The target is a DUF3768 domain-containing protein from Alphaproteobacteria. Its site consists of an exposed strand, the loop leading into it and the helices alongside, and the binder is a 63-residue minibinder.

Target sequence: MTSREDVLVIRRLNDELRQKCRDGRVLITQGVLSLPQDLIRKVLTAIEAFDTFTPDNDPYGEHDFGSVKVDGTLVFWKIDYYDRTMEAGSPDPSDPDVTTRVLTIMLAEEY

Starting binder: SIFLIIIGDRAFVILDSGEMILGTIPELKQHYEEYRNDETVEPRLKKEILEALAQGIKEFEAQ

Backbone model:
């Protein structure tokens, strides 16, 4: 069970990756890259600005998943926590020294 | 190949793998030097990153 203090650290690290592309890796699927370039810009801007977390969509408060709908296109974003070798899940997602944080941006149908 | 998205003064440089590197032009130039000097980066990946950053900077500055 992740402590409340750990959740707040995880949330901050996740928010910084999503908002600033810092201290993690960001991947965009070919489906998203196939959209018109102006739509991709709007999608990236919307993900950066996302703030509509609710108990239903973010029950643990980690800010690790969300969706944006831009000009009728539904895009999901998700942060996964891996160990530093990317071979398994992180042993402690609140510790950036043992975690590789990966944000994936994908079409809803790719999820 | 390289995919480049420009939003304001920032460039989003997207590699063939789908990985994204973001920054202002000074930040991207700094990333370029850091990667060029980093002996721990796998050589094929280093080449891809350096080529993508150089092309992204060039395209941004040509606007």
């Amino acid at each position: 069970m992740t402590s409340r203090e750990d959740v707040l650290v995880i949330r901050r690290l996740n928010d910084e990756l999503r908002q600033k592309c810092r201290d993690g890796r960001v991947l965009i699927t070919q489906g998203v890259l196939s959209l018109p370039q102006d739509l991709i810009r709007k999608v990236l801007t919307a993900i950066e600005a996302f703030d509509t977390f609710t108990p239903d969509n973010d029950p643990y408060g980690e800010h690790d998943f969300g969706s944006v709908k831009v000009d009728g296109t539904l895009v999901f974003w998700k942060i996964d926590y891996y160990d530093r070798t990317m071979e398994a899940g992180s042993p402690d997602p609140s510790d950036p020294d043992v975690t590789t944080r990966v944000l994936t941006i994908m079409l809803a149908e790719e999820y | 190949s390289i995919f480049l998205i420009i939003i304001g003064d920032r460039a989003f440089v997207i590699l063939d793998s789908g990985e994204m590197i973001l920054g202002t032009i000074p930040e991207l130039k700094q990333h370029y030097e850091e990667y060029r000097n980093d002996e721990t980066v796998e050589p094929r990946l280093k080449k891809e990153i350096l080529e993508a950053l150089a092309q992204g900077i060039k395209e941004f500055e040509a606007q």

The structures and binding changes here are all computed predictions, and none has been measured.

At the start, the binder's third strand pairs with the target's strand through backbone hydrogen bonds, binder G18 to target I28 and binder M20 to target V26. Side chains from the binder's sheet cover a hydrophobic patch formed by target I28, L33, I40 and L44. Each step is compared with the best design so far, which I'll call the parent.

Step 1 assesses F3Q, and the variant is predicted to bind about as strongly as the parent. F3, on the binder's first strand, rests against target L33 and I40, whereas the glutamine only grazes those residues and Q37. The aromatic contact seems dispensable, but nothing is gained, so the parent stays.

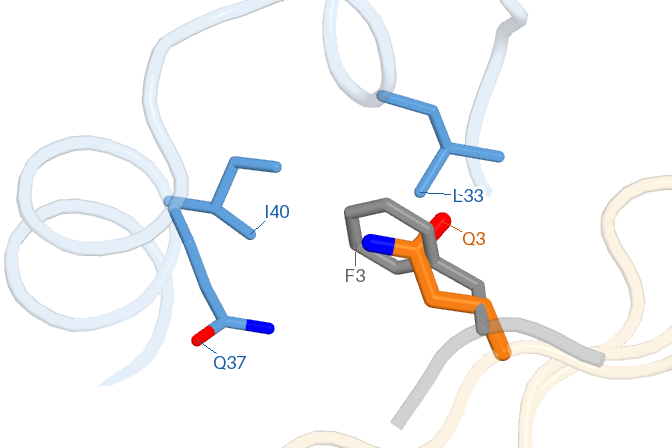
F3Q with target L33, Q37 and I40, showing the old side chain in gray, the new one in orange and target residues in blue. Here and below, any dashes link polar atoms that lie close in one sampled model; only those that persist from model to model count as bonds in the text.

Step 2 modifies the binder through D16P and L22A, and its predicted affinity rises sharply. In the loop before the binder's third strand, D16 hardly reaches target Q30, while P16 makes a backbone hydrogen bond to it. On the strand itself, alanine keeps leucine's contact with target C21. Proline may stiffen the loop, and the smaller side chain may sit more easily, but neither mutation can be credited alone. Both carry forward.

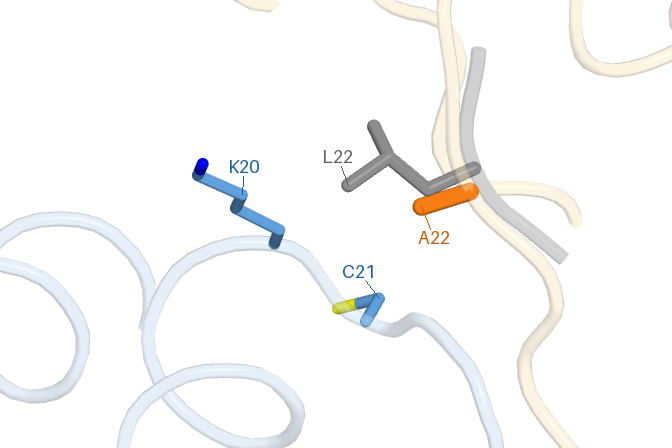
L22A with target K20 and C21.

In step 3, the M20I variant is predicted to bind more weakly. Isoleucine keeps the backbone bond to target V26 and still touches V26 and L44, but no longer reaches I28. Nearby, binder I14 loses target I28 and L33, and new contacts from binder F3, I7 and R10 do not make up the difference. A shorter side chain that branches close to the backbone probably fits less well than flexible methionine. M20 stays.

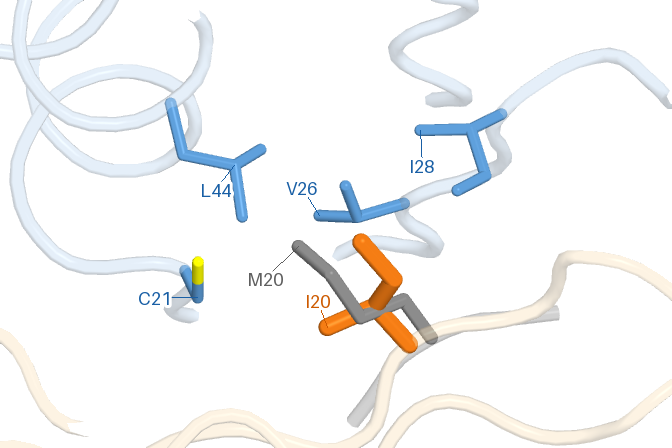
M20I with target C21, V26, I28 and L44.

With F60L in step 4, the binder's modelled grip tightens. Position 60 lies in the binder's second helix, and neither residue makes lasting contact with the target. The contact gained is elsewhere, between binder I7 and target L44. Repacking within the binder might adjust how its sheet sits, though the contacts do not establish that. This variant becomes the parent.

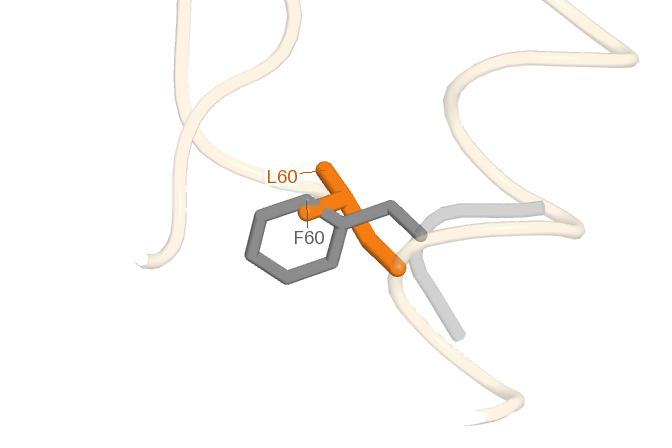
F60L, with the old binder laid onto the new pose and no target residue close enough to draw.

Step 5 is mutant M20W, and predicted binding is greatly diminished. Tryptophan keeps methionine's contacts and adds target C21 and I105, while binder R10 gains a hydrogen bond to the backbone of target K20. However, binder F12 loses target L44 and binder I5 loses target Q37. The rigid ring may make room for itself at the expense of the surrounding fit, so touching more residues need not help. The parent is unchanged.

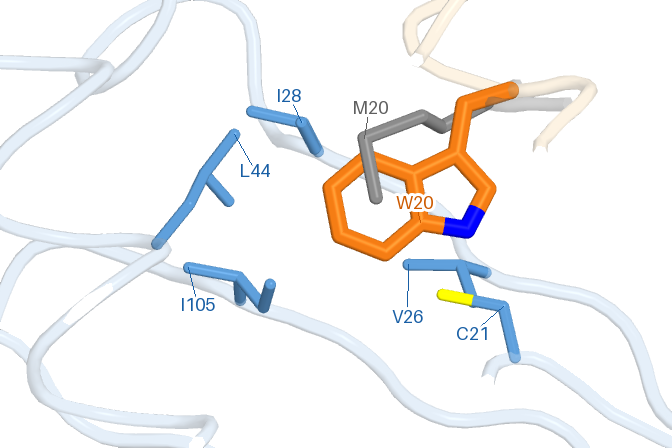
M20W with target C21, V26, I28, L44 and I105.

Step 6 assesses G18V, which is predicted to bind far less strongly than the parent. The backbone bond to target I28 survives, and valine adds side-chain contacts with I28, Q30 and L33. But binder P16 loses its bond to target Q30, and binder F3 comes off L33. Glycine takes little space and allows backbone angles that valine disfavors, and either could matter next to the loop. G18 is retained.

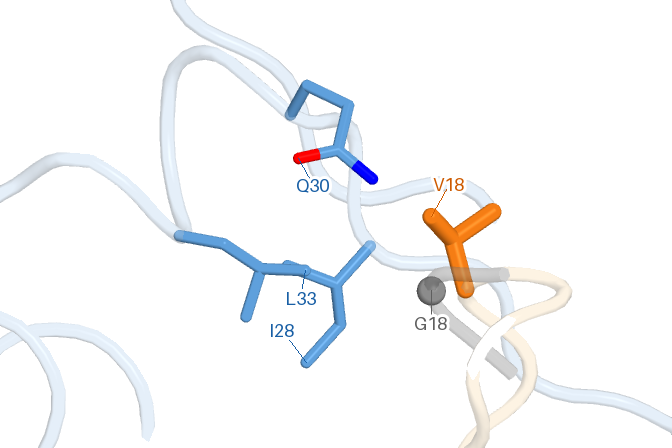
G18V with target I28, Q30 and L33.

Step 7 changes the binder by E19Y, and its computed affinity falls. The glutamate, on the third strand, forms a salt bridge with target R25 and leans on L27. Tyrosine touches both but has no negative charge, which suggests that the charge pairing is worth more than aromatic packing here. The mutation is dropped.

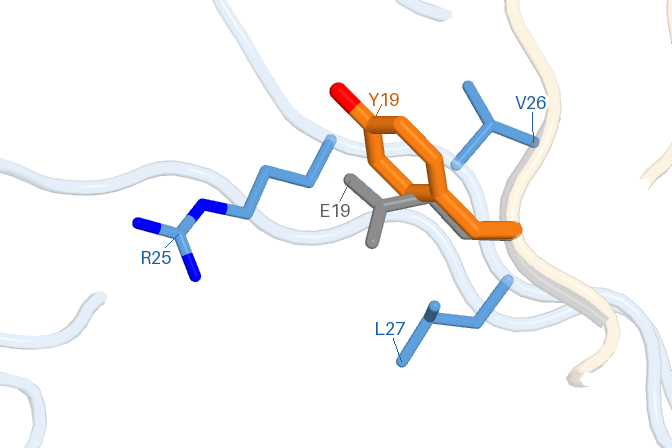
E19Y with target R25, V26 and L27.

All told, the G18I variant of step 8 is expected to bind much more weakly. Isoleucine keeps the backbone bond to target I28 and lies against that residue, but the hydrogen bonds from binder P16 to target Q30 and binder L4 to target Q37 disappear. As with valine, a branched side chain seems to disturb its surroundings. The parent keeps its glycine.

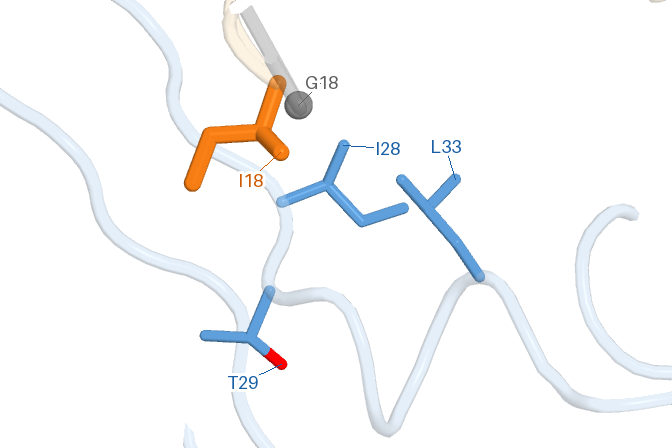
G18I with target I28, T29 and L33.

With I14W in step 9, the predicted grip loosens considerably. I14, on the binder's second strand, sits against target I28 and L33. Tryptophan touches both and extends to L44, yet the bond from binder P16 to target Q30 is again lost. The ring is plausibly too bulky to let the neighboring loop settle, and I14 stays.

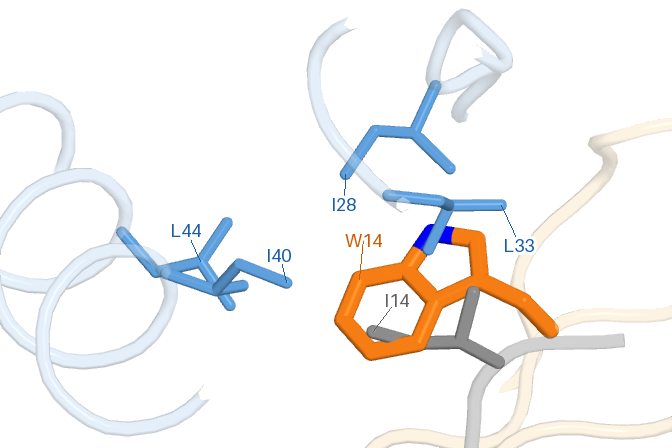
I14W with target I28, L33, I40 and L44.

Step 10 is the double mutant G18V and E19H, and predicted binding is greatly diminished. In the parent, these positions supply the backbone bond to target I28, the salt bridge to R25 and contact with L27. The variant cannot be placed reliably on the target, so its contacts are unknown. The result agrees with the earlier losses at these positions, though histidine's share cannot be separated. Neither mutation is kept.

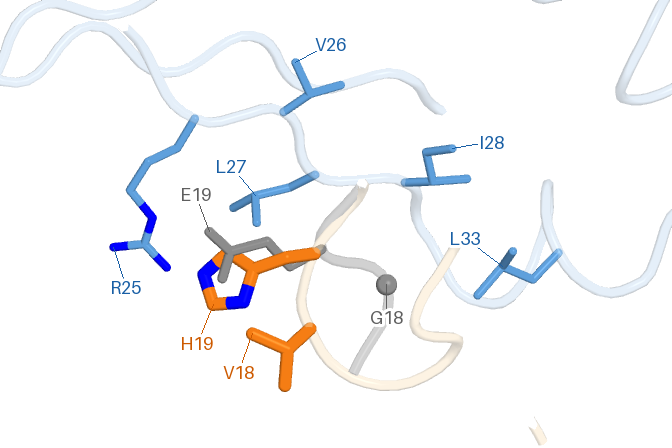
G18V and E19H, laid onto the earlier design's pose, with target R25, V26, L27, I28 and L33.

Step 11 assesses R10Y, and the variant is computed to bind about as strongly as the parent. R10, on the binder's second strand, forms a salt bridge with target E48 and a hydrogen bond to the backbone of Q19. Tyrosine instead lies against target K20 and bonds to its backbone. The exchange appears roughly even, and R10 remains.

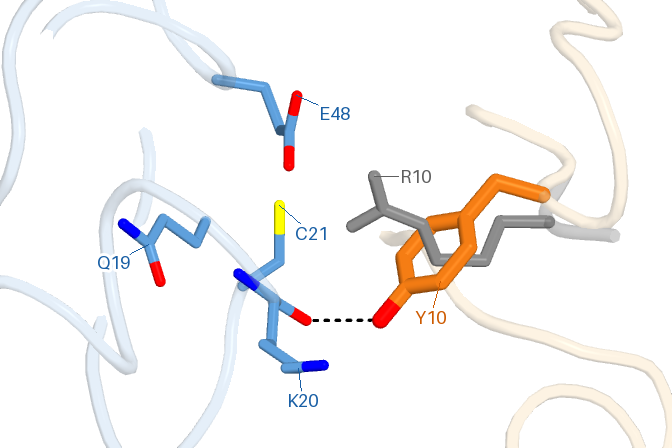
R10Y with target Q19, K20, C21 and E48.

Step 12 introduces E27W, and predicted affinity falls. E27 reaches from the binder's first helix to form a salt bridge with target R22, whereas tryptophan finds no stable partner on the target. Binder F3 also loses target L33. Giving up the R22 interaction is a likely cost, and the parent stands.

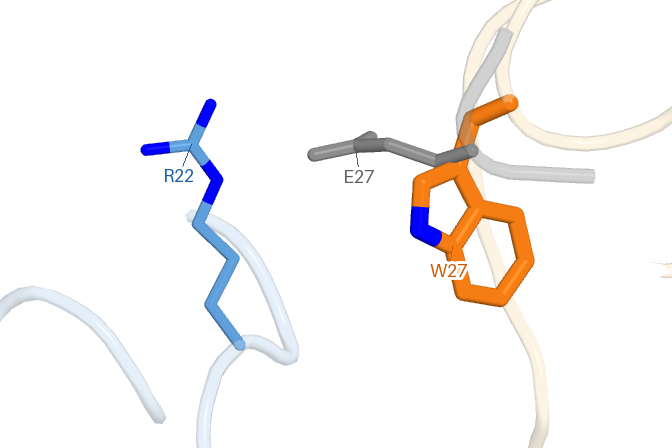
E27W with target R22.

In step 13, the variant with P26E and R44E is predicted to bind much as the parent does. These positions lie in the binder's first and second helices, and neither engages the target consistently before or after. Binder F3 loses target L33 here too, so that loss alone is a poor explanation for step 12. Neither mutation carries forward.

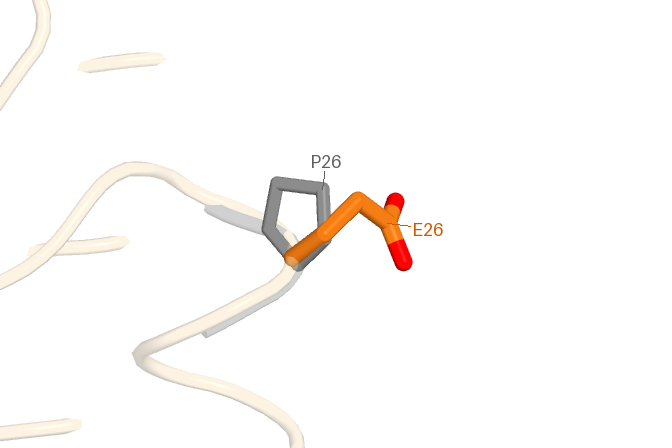
P26E, with no target residue close enough to draw.

With P16D and E27M in step 14, the modelled grip neither tightens nor loosens appreciably. Aspartate keeps the backbone bond to target Q30, so that bond does not require proline. Methionine replaces the salt bridge to target R22 with packing against it. Elsewhere, binder F3 gains target Q37 as L4 and I5 lose it, and binder M20 loses target I28. The two mutations could be individually harmless or could offset each other. The parent is retained.

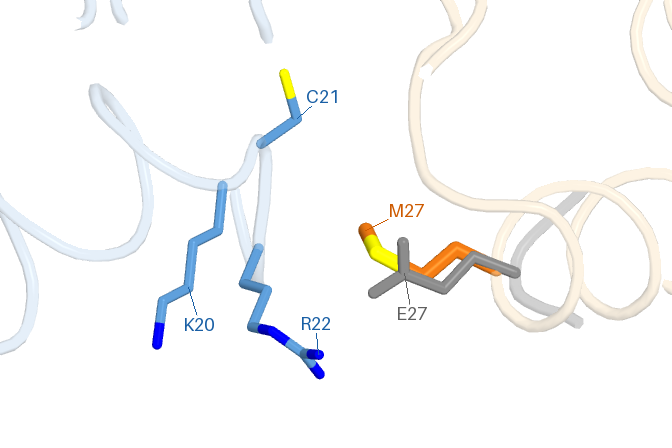
E27M with target K20, C21 and R22.

Step 15 is mutant F3Q, now on the current parent, and predicted binding is enhanced. Phenylalanine here touches only target L33, while glutamine makes a hydrogen bond to target Q37, although binder L4 loses its backbone bond to that residue. In step 1, the same mutation gave up packing on I40 as well and formed no such bond. The intervening mutations may have shifted the first strand enough to make the trade worthwhile. Q3 carries forward.

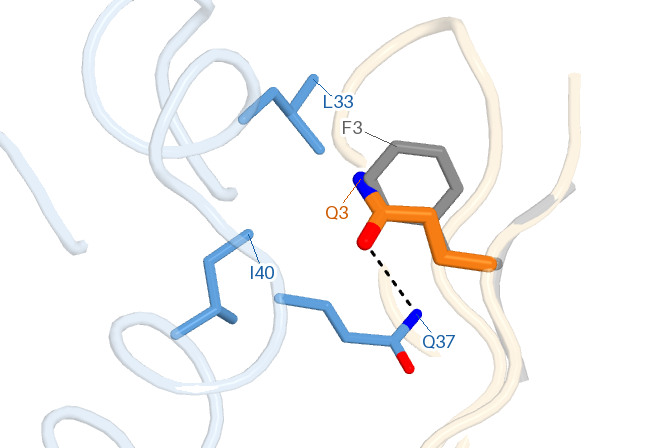
F3Q with target L33, Q37 and I40.

Step 16 assesses Q3L, which is predicted to bind about as strongly as the parent. Leucine replaces the hydrogen bond to target Q37 with packing against it, suggesting that either way of engaging Q37 can serve. Q3 stays.

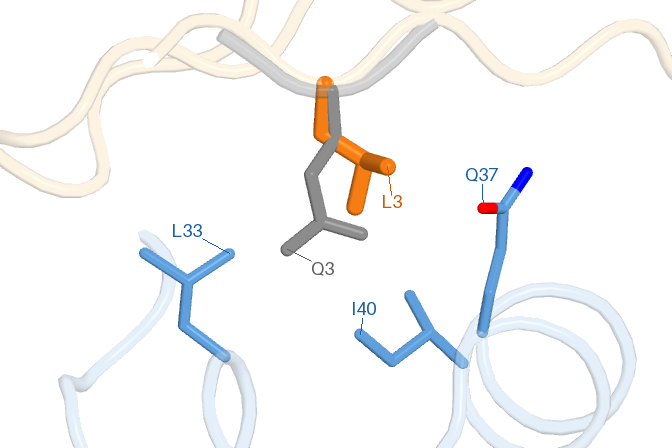
Q3L with target L33, Q37 and I40.

The best design overall is the one from step 15, carrying F3Q, D16P, L22A and F60L. It is predicted to bind far better than the start, and its interface is modelled with confidence.

Final binder: SIQLIIIGDRAFVILPSGEMIAGTIPELKQHYEEYRNDETVEPRLKKEILEALAQGIKELEAQ

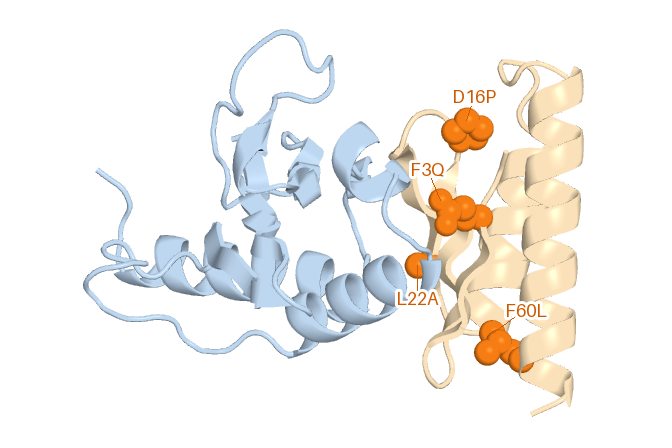
The final complex, with the target in pale blue, the binder in pale orange and side chains that differ from the start as orange spheres.

Against this target, the predictions favor a binder strand paired with target V26 and I28, with glycine at binder position 18 and methionine at 20. Binder I5, I7, F12 and I14 cover the adjoining hydrophobic surface, though of these only I14 was varied. The backbone at position 16 should stay within reach of target Q30, since that bond is missing in several of the weakest predicted binders.

Around this core, the predictions favor glutamate at binder position 19 for target R25, a residue at 27 that stays in contact with target R22, and glutamine or leucine at 3 for target Q37. Position 10 accepts arginine or tyrosine. Proline at 16 and alanine at 22 are favored as a pair, and leucine is preferred to phenylalanine at 60, away from the interface. The things to avoid are valine or isoleucine at 18, isoleucine at 20, tyrosine at 19, and tryptophan at 14, 20 or 27, even where the larger side chain touches more of the target.